# Antibody Fv variants against ribosomal protein S17e

The starting design is an antibody Fv directed at 30S ribosomal protein S17e from an unclassified Candidatus Micrarchaeota archaeon.

Target sequence: MGRQKGKHLHTAAKKLYAEFPGKFGDNFEDSKKKLNELEAVTYSKVERNKLAGAVARLVKSAKQKGE

Starting design: VH: EVQLVESGGGLVQPGGSLRLSCAASGFSISDDPIHWVRQAPGKGLEWVAATDPDDDYITYADSVKGRFTISADTSKNTAYLQMNSLRAEDTAVYYCARDDYSDDDYREYWGQGTLVTVSS VL: DIQMTQSPSSLSASVGDRVTITCRASQSIFYWLAWYQQKPGKAPKLLIYSFDRLASGVPSRFSGSRSGTDFTLTISSLQPEDFATYYCQQQFGRPTFGQGTKVEIK

Numbering is sequential along each chain. Binder residues carry a VH or VL label, and unlabelled residues belong to the target. All structures and outcomes here, whether gains, losses or ties, are computed rather than measured.

The Fv sits across a target loop, E39 to S44, and the neighbouring helices. Y43 nestles between the antibody chains, among VH H35, VH E108, VL Y36, VL Q91 and VL P95. On one side, VH D52 and VH D54 form salt bridges with K45, and VH D55 with K32 and R48. On the other, VL F30, VL Y31 and VL W32 lie against a helical face running from H8 to K15. This design is the first baseline, the best so far against which each variant is compared.

## Variant 1: VL 92 and 93

The mutations are F to Y at VL position 92 and G to S at VL position 93. Their predicted effect on binding is sharply downward.

In the baseline, VL F92 rests against L16 and V41 and shares a main-chain hydrogen bond with V41, while VL G93 only grazes E39 and T42. The variant has no reliable pose. A hydroxyl may be unwelcome in that nonpolar patch, or the loop may need glycine's flexibility.

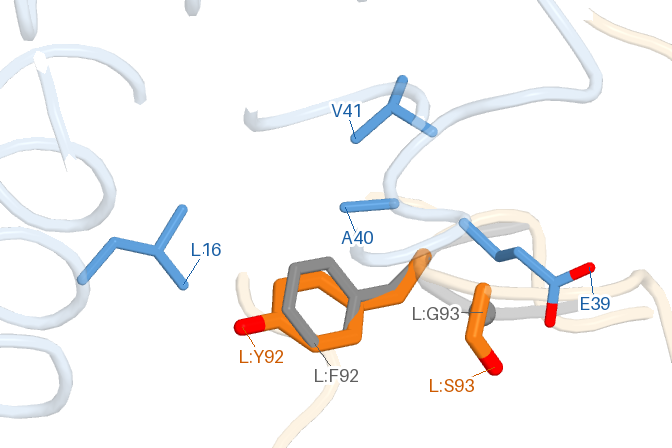
VL F92Y and G93S laid onto the baseline pose near L16, E39, A40 and V41, with old side chains gray, new ones orange and target residues blue. In every panel, a dashed line is a polar contact in that particular model; some don't hold up in repeat predictions, and the text doesn't count them.

## Variant 2: VH 31

The model suggests that D to L at VH position 31 leaves affinity about where it was.

The aspartate only brushes K45, and the leucine hydrogen-bonds to that residue through its backbone, which needs no particular side chain. The charge here seems dispensable. The baseline stands.

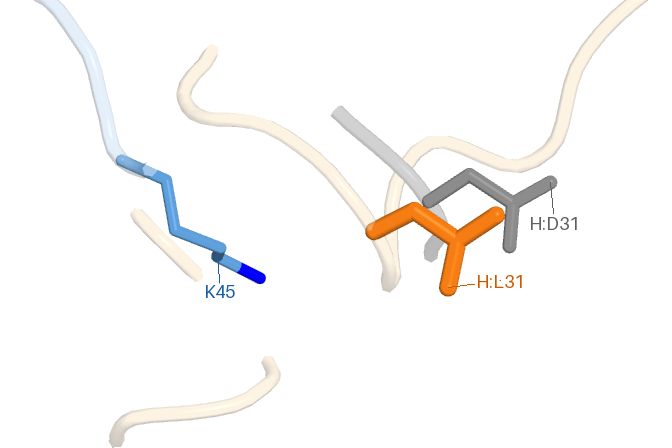
VH D31L beside K45.

## Variant 3: VH 31, VL 31 and VL 94

This variant combines D to E at VH position 31, Y to W at VL position 31 and R to Q at VL position 94. It appears to compromise predicted binding severely.

No dependable pose emerges. Tryptophan lacks the hydroxyl available to VL Y31, which hydrogen-bonds to E47 while lying against H8 and L9. Glutamine cannot reproduce the salt bridge from VL R94 to E39. Either seems a likelier cause than the conservative change at peripheral VH 31, though none is isolated.

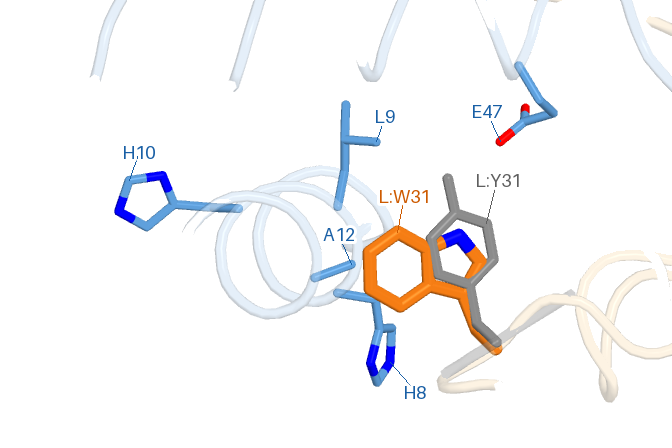
VL Y31W laid onto the baseline pose near H8, L9, A12 and E47.

## Variant 4: VL 53

The variant with R to W at VL position 53 is predicted to bind more weakly than the baseline.

VL R53 leans on R3 and sits near K5, so replacing it should relieve some repulsion. Yet the variant cannot be placed with confidence. A rigid indole may fit the target's polar N-terminal region less well than a flexible arginine.

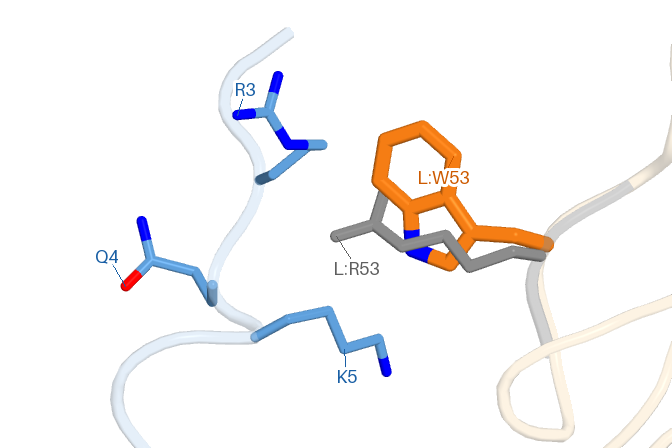
VL R53W laid onto the baseline pose near R3, Q4 and K5.

## Variant 5: VH 57

The computed consequence of Y to E at VH position 57 is greatly weakened binding.

VH Y57 covers N36 and T42 and hydrogen-bonds to the N36 backbone. The variant's pose is uncertain, but glutamate gives up the ring's broad surface and would put negative charge near E37 and E39. Both could contribute.

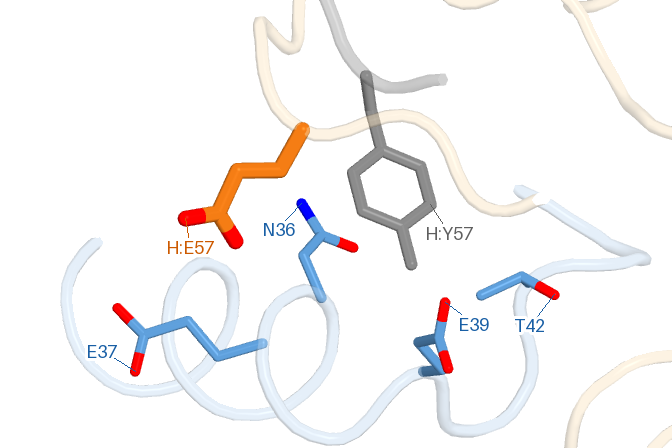
VH Y57E laid onto the baseline pose near N36, E37, E39 and T42.

## Variant 6: VL 32 and 91

With W to Y at VL position 32 and Q to G at VL position 91, predicted affinity falls steeply.

VL W32 spans A12, V41 and L51 and hydrogen-bonds to E47, while VL Q91 flanks Y43. Both replacements are smaller and probably leave gaps in the centre of the interface. No convincing pose is found, and the two effects cannot be separated.

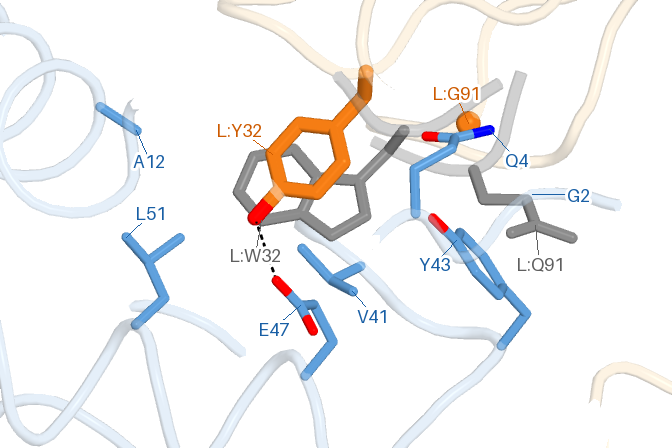
VL W32Y and Q91G with target residues including A12, V41, Y43, E47 and L51.

## Variant 7: VH 54

For D to E at VH position 54, the predicted binding shows no real movement.

The longer acid keeps the salt bridge to K45, whose flexible side chain can presumably meet either partner. VL W32 also picks up L9, without evident benefit. The starting design remains the baseline.

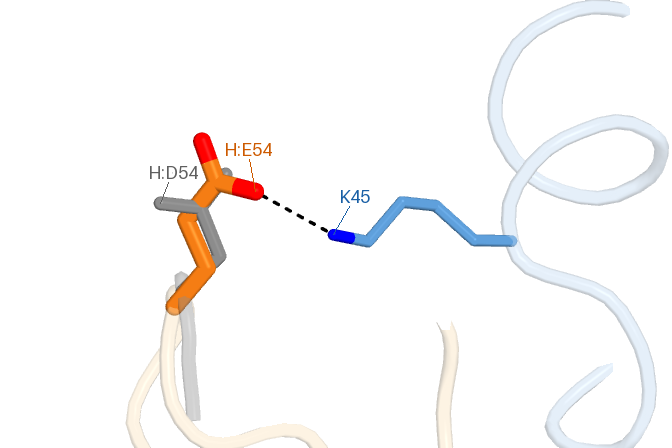
VH D54E beside K45.

## Variant 8: VH 54 and 100

The model suggests that D to E at VH position 54, together with D to K at VH position 100, leaves affinity higher than before.

The salt bridge to K45 and the added contact between VL W32 and L9 match variant 7, which points to the lysine as the difference, at least alongside VH E54. Neither residue at VH 100 touches the target steadily, so contacts do not explain the gain. Lysine might ease repulsion within the very acidic CDR-H3. Both mutations enter the baseline.

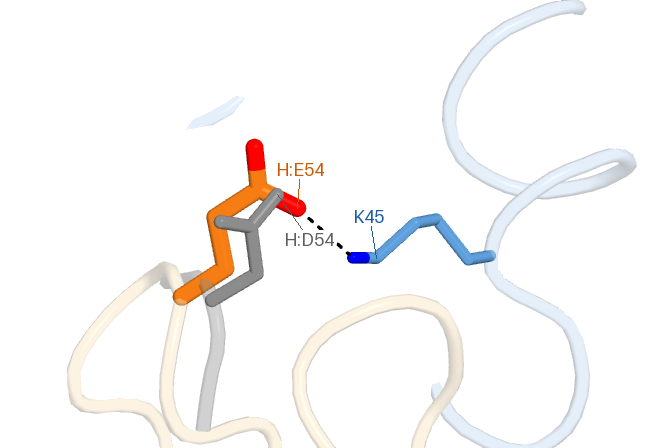
VH D54E, one of this variant's mutations, beside K45.

## Variant 9: VH 33

In the calculation, P to D at VH position 33 appears to compromise binding.

Aspartate touches K45 as proline did, but forms no salt bridge with it. VH D52 gains a bridge to R48, while VL D52 loses one to K5, VL Y31 loses its packing against E47 and VL Q89 leaves Y43. Proline's rigidity may help seat both chains. The baseline keeps it.

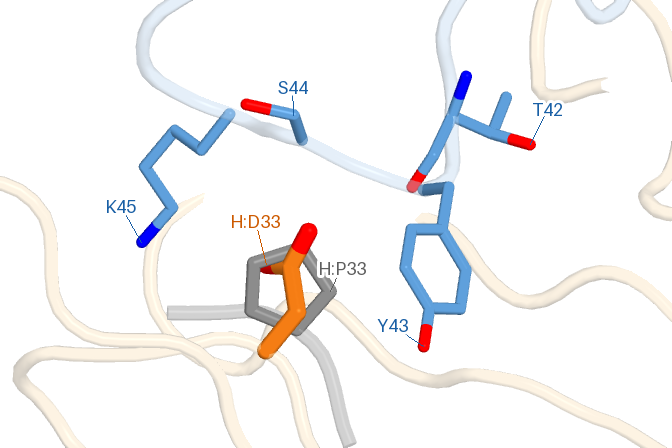
VH P33D near T42, Y43, S44 and K45.

## Variant 10: VH 55, VH 101 and VL 89

This variant carries D to R at VH position 55, Y to I at VH position 101 and Q to W at VL position 89. It is expected to bind far more weakly than the baseline.

The pose shifts. Arginine at VH 55 forfeits the salt bridges to K32 and R48, and VH 101 moves from V46 to H8. VL 89 loses Y43, and VH Y57 loses its hydrogen bond to N36. Charge reversal opposite basic residues and extra bulk beside Y43 are both plausible causes.

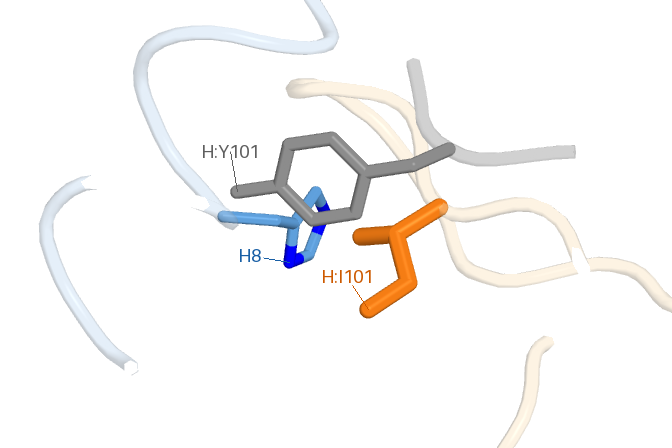
VH Y101I near H8, with the old binder laid onto the new pose.

## Variant 11: VH 30

The predicted consequence of S to R at VH position 30 is strengthened binding.

Like serine, arginine makes only glancing contact with K45. Elsewhere VH D55 settles against K32, while the hydrogen bond from VH E108 to Y43 and the contact of VL R53 with K5 disappear. These changes offer no clear explanation. VH R30 joins VH E54 and VH K100 in the baseline.

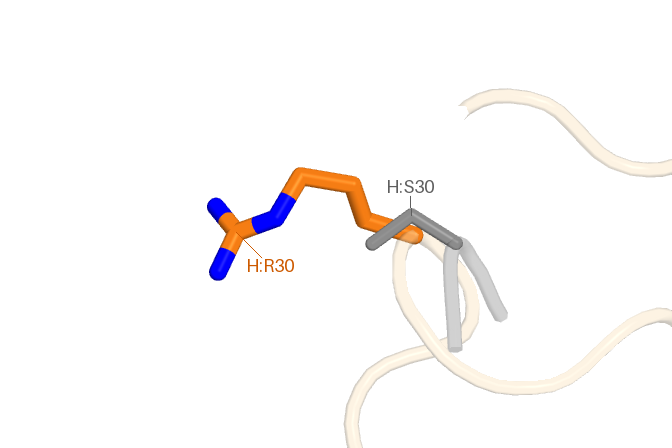
VH S30R, with no target residue close enough to be drawn.

## Variant 12: VH 33 and VL 94

With P to D at VH position 33 and R to K at VL position 94, modelled affinity drops a long way.

VH D33 now hydrogen-bonds to the K45 backbone, and VL K94 preserves the salt bridge to E39. However, VH T59 loses its hydrogen bond to E39, and packing loosens at K32 and E47. The aspartate was already unfavourable in variant 9, so the lysine's share is uncertain.

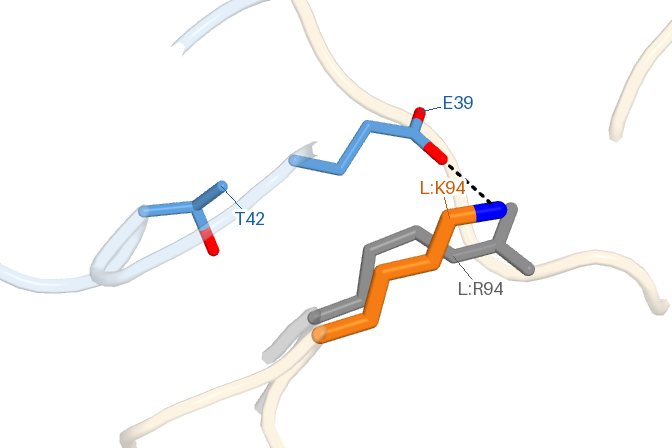
VL R94K near E39 and T42.

## Variant 13: VH 30 and VL 95

The mutations are R to D at VH position 30 and P to V at VL position 95. The direction of predicted binding is strongly downward.

VH 30 still skims K45, and valine still touches Y43. VH E108 regains its hydrogen bond to Y43, but the links from VH D55 to K32 and from VH T59 to E39 loosen. Undoing the favoured arginine may cost something, as may losing proline's restraint on CDR-L3.

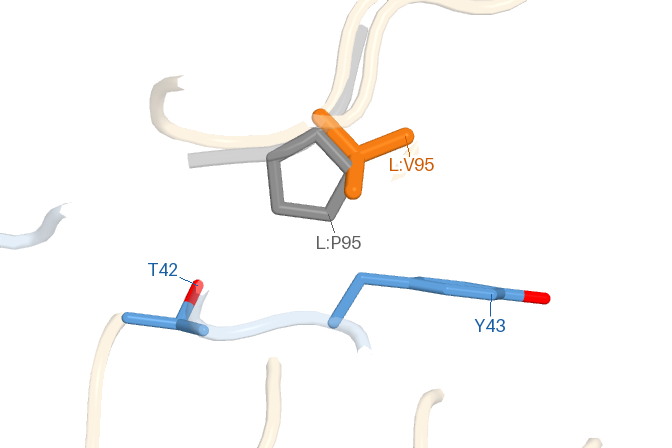
VL P95V near T42 and Y43.

## Variant 14: VH 99, VH 103 and VL 94

The model suggests that D to G at VH position 99, D to Q at VH position 103 and R to T at VL position 94 together leave affinity lower than before.

Threonine reduces the salt bridge with E39 to a hydrogen bond. Glycine gives up faint contacts with Y43, S44 and K45, and VH 103 has no lasting contact in either form. VH P33 and VH D52 also stop packing against K45. New contacts, such as VL W32 with Y43, apparently do not compensate.

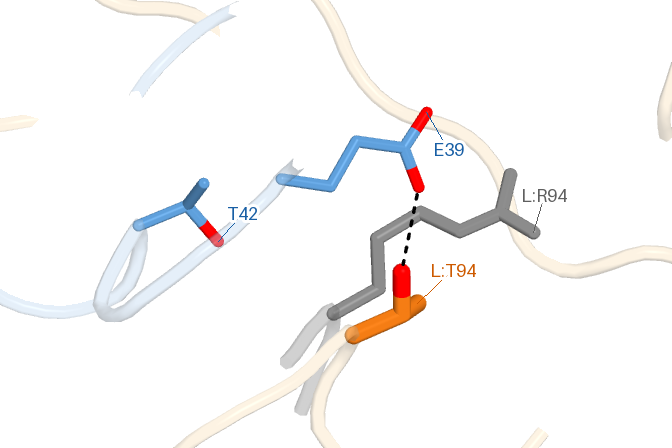
VL R94T near E39 and T42.

## Variant 15: VH 99

Per the calculation, D to R at VH position 99 appears to reduce binding.

Arginine lies against Y43, which aspartate hardly reached, and VH E108 hydrogen-bonds to Y43 again. But VH P33 and VH D52 lose their packing against K45, as in variant 14. Removing this aspartate may unsettle the lysine's surroundings. Variant 11 remains the baseline.

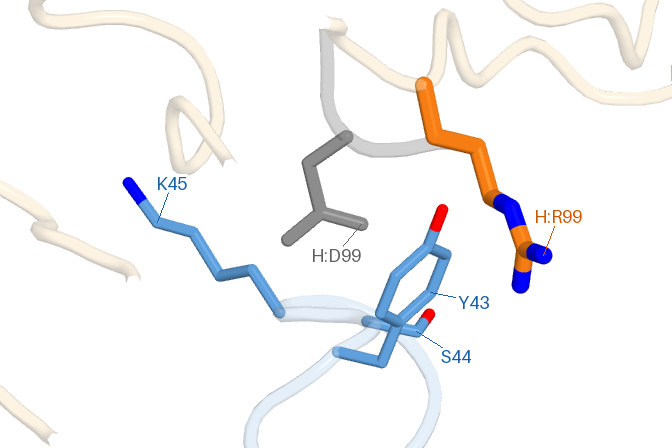
VH D99R near Y43, S44 and K45.

## Variant 16: VH 52, VH 99 and VL 28

This variant has D to W at VH position 52, D to R at VH position 99 and S to E at VL position 28. It is predicted to bind more strongly than the baseline.

VH W52 trades the salt bridge with K45 for packing against both K45 and R48, whose long side chains suit an aromatic face. VH R99 again meets Y43, and VL E28 just reaches K15, where serine had no steady contact. Hydrogen bonds appear from VH D55 to N36, VH Y57 to T42 and VH Y106 to E47, although VH D55 leaves K32 and VH P33 leaves K45.

Since VH R99 alone was unfavourable, the gain depends on one or both of its companions. The tryptophan may restore packing around K45, but it is not tested alone. All three mutations are carried forward.

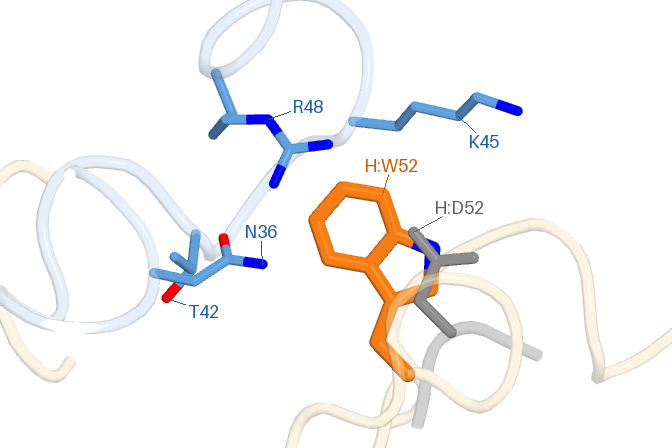
VH D52W near N36, T42, K45 and R48.

## The best design

Variant 16 is the best overall, with a confidently modelled interface and far stronger predicted binding than the start. It carries VH R30, W52, E54, R99 and K100, plus VL E28.

Final design: VH: EVQLVESGGGLVQPGGSLRLSCAASGFSIRDDPIHWVRQAPGKGLEWVAATWPEDDYITYADSVKGRFTISADTSKNTAYLQMNSLRAEDTAVYYCARRKYSDDDYREYWGQGTLVTVSS VL: DIQMTQSPSSLSASVGDRVTITCRASQEIFYWLAWYQQKPGKAPKLLIYSFDRLASGVPSRFSGSRSGTDFTLTISSLQPEDFATYYCQQQFGRPTFGQGTKVEIK

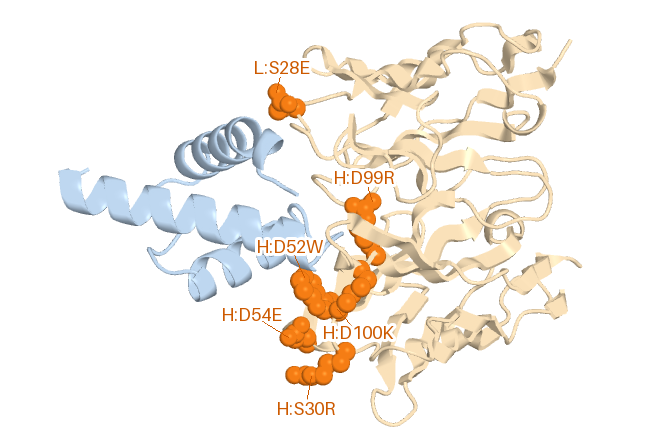
The whole final complex, with the target pale blue, the binder pale orange and side chains that differ from the start as orange spheres.

## What the target wants from a binder

The predictions favour enclosing Y43 between the chains, with hydrogen bonds from VH H35, VH E108 and VL Y36, and close contact from VL Q91 and VL P95. They favour aromatics at VL 30, 31, 32 and 92 over the surface around A12 and V41, with VL Y31 and VL W32 also bonding to E47. Tyrosine at VH 57 suits N36 and T42, and arginine at VL 94 suits E39.

K45 and R48 are best served in these models by acids at VH 54 and 55, with tryptophan at VH 52 in the company of VH R99 and VL E28. Either acid works at VH 54, and VH 31 tolerates leucine. Basic residues at VH 30 and 100 are favoured for reasons the contacts do not reveal.

The predictions argue against glutamate at VH 57, aspartate at VH 33, tryptophan at VL 53 and arginine at VH 99 on its own. Combinations that alter the central VL aromatics, replace VL P95 or reverse the charge at VH 55 also fare badly, though no single mutation in them can be blamed.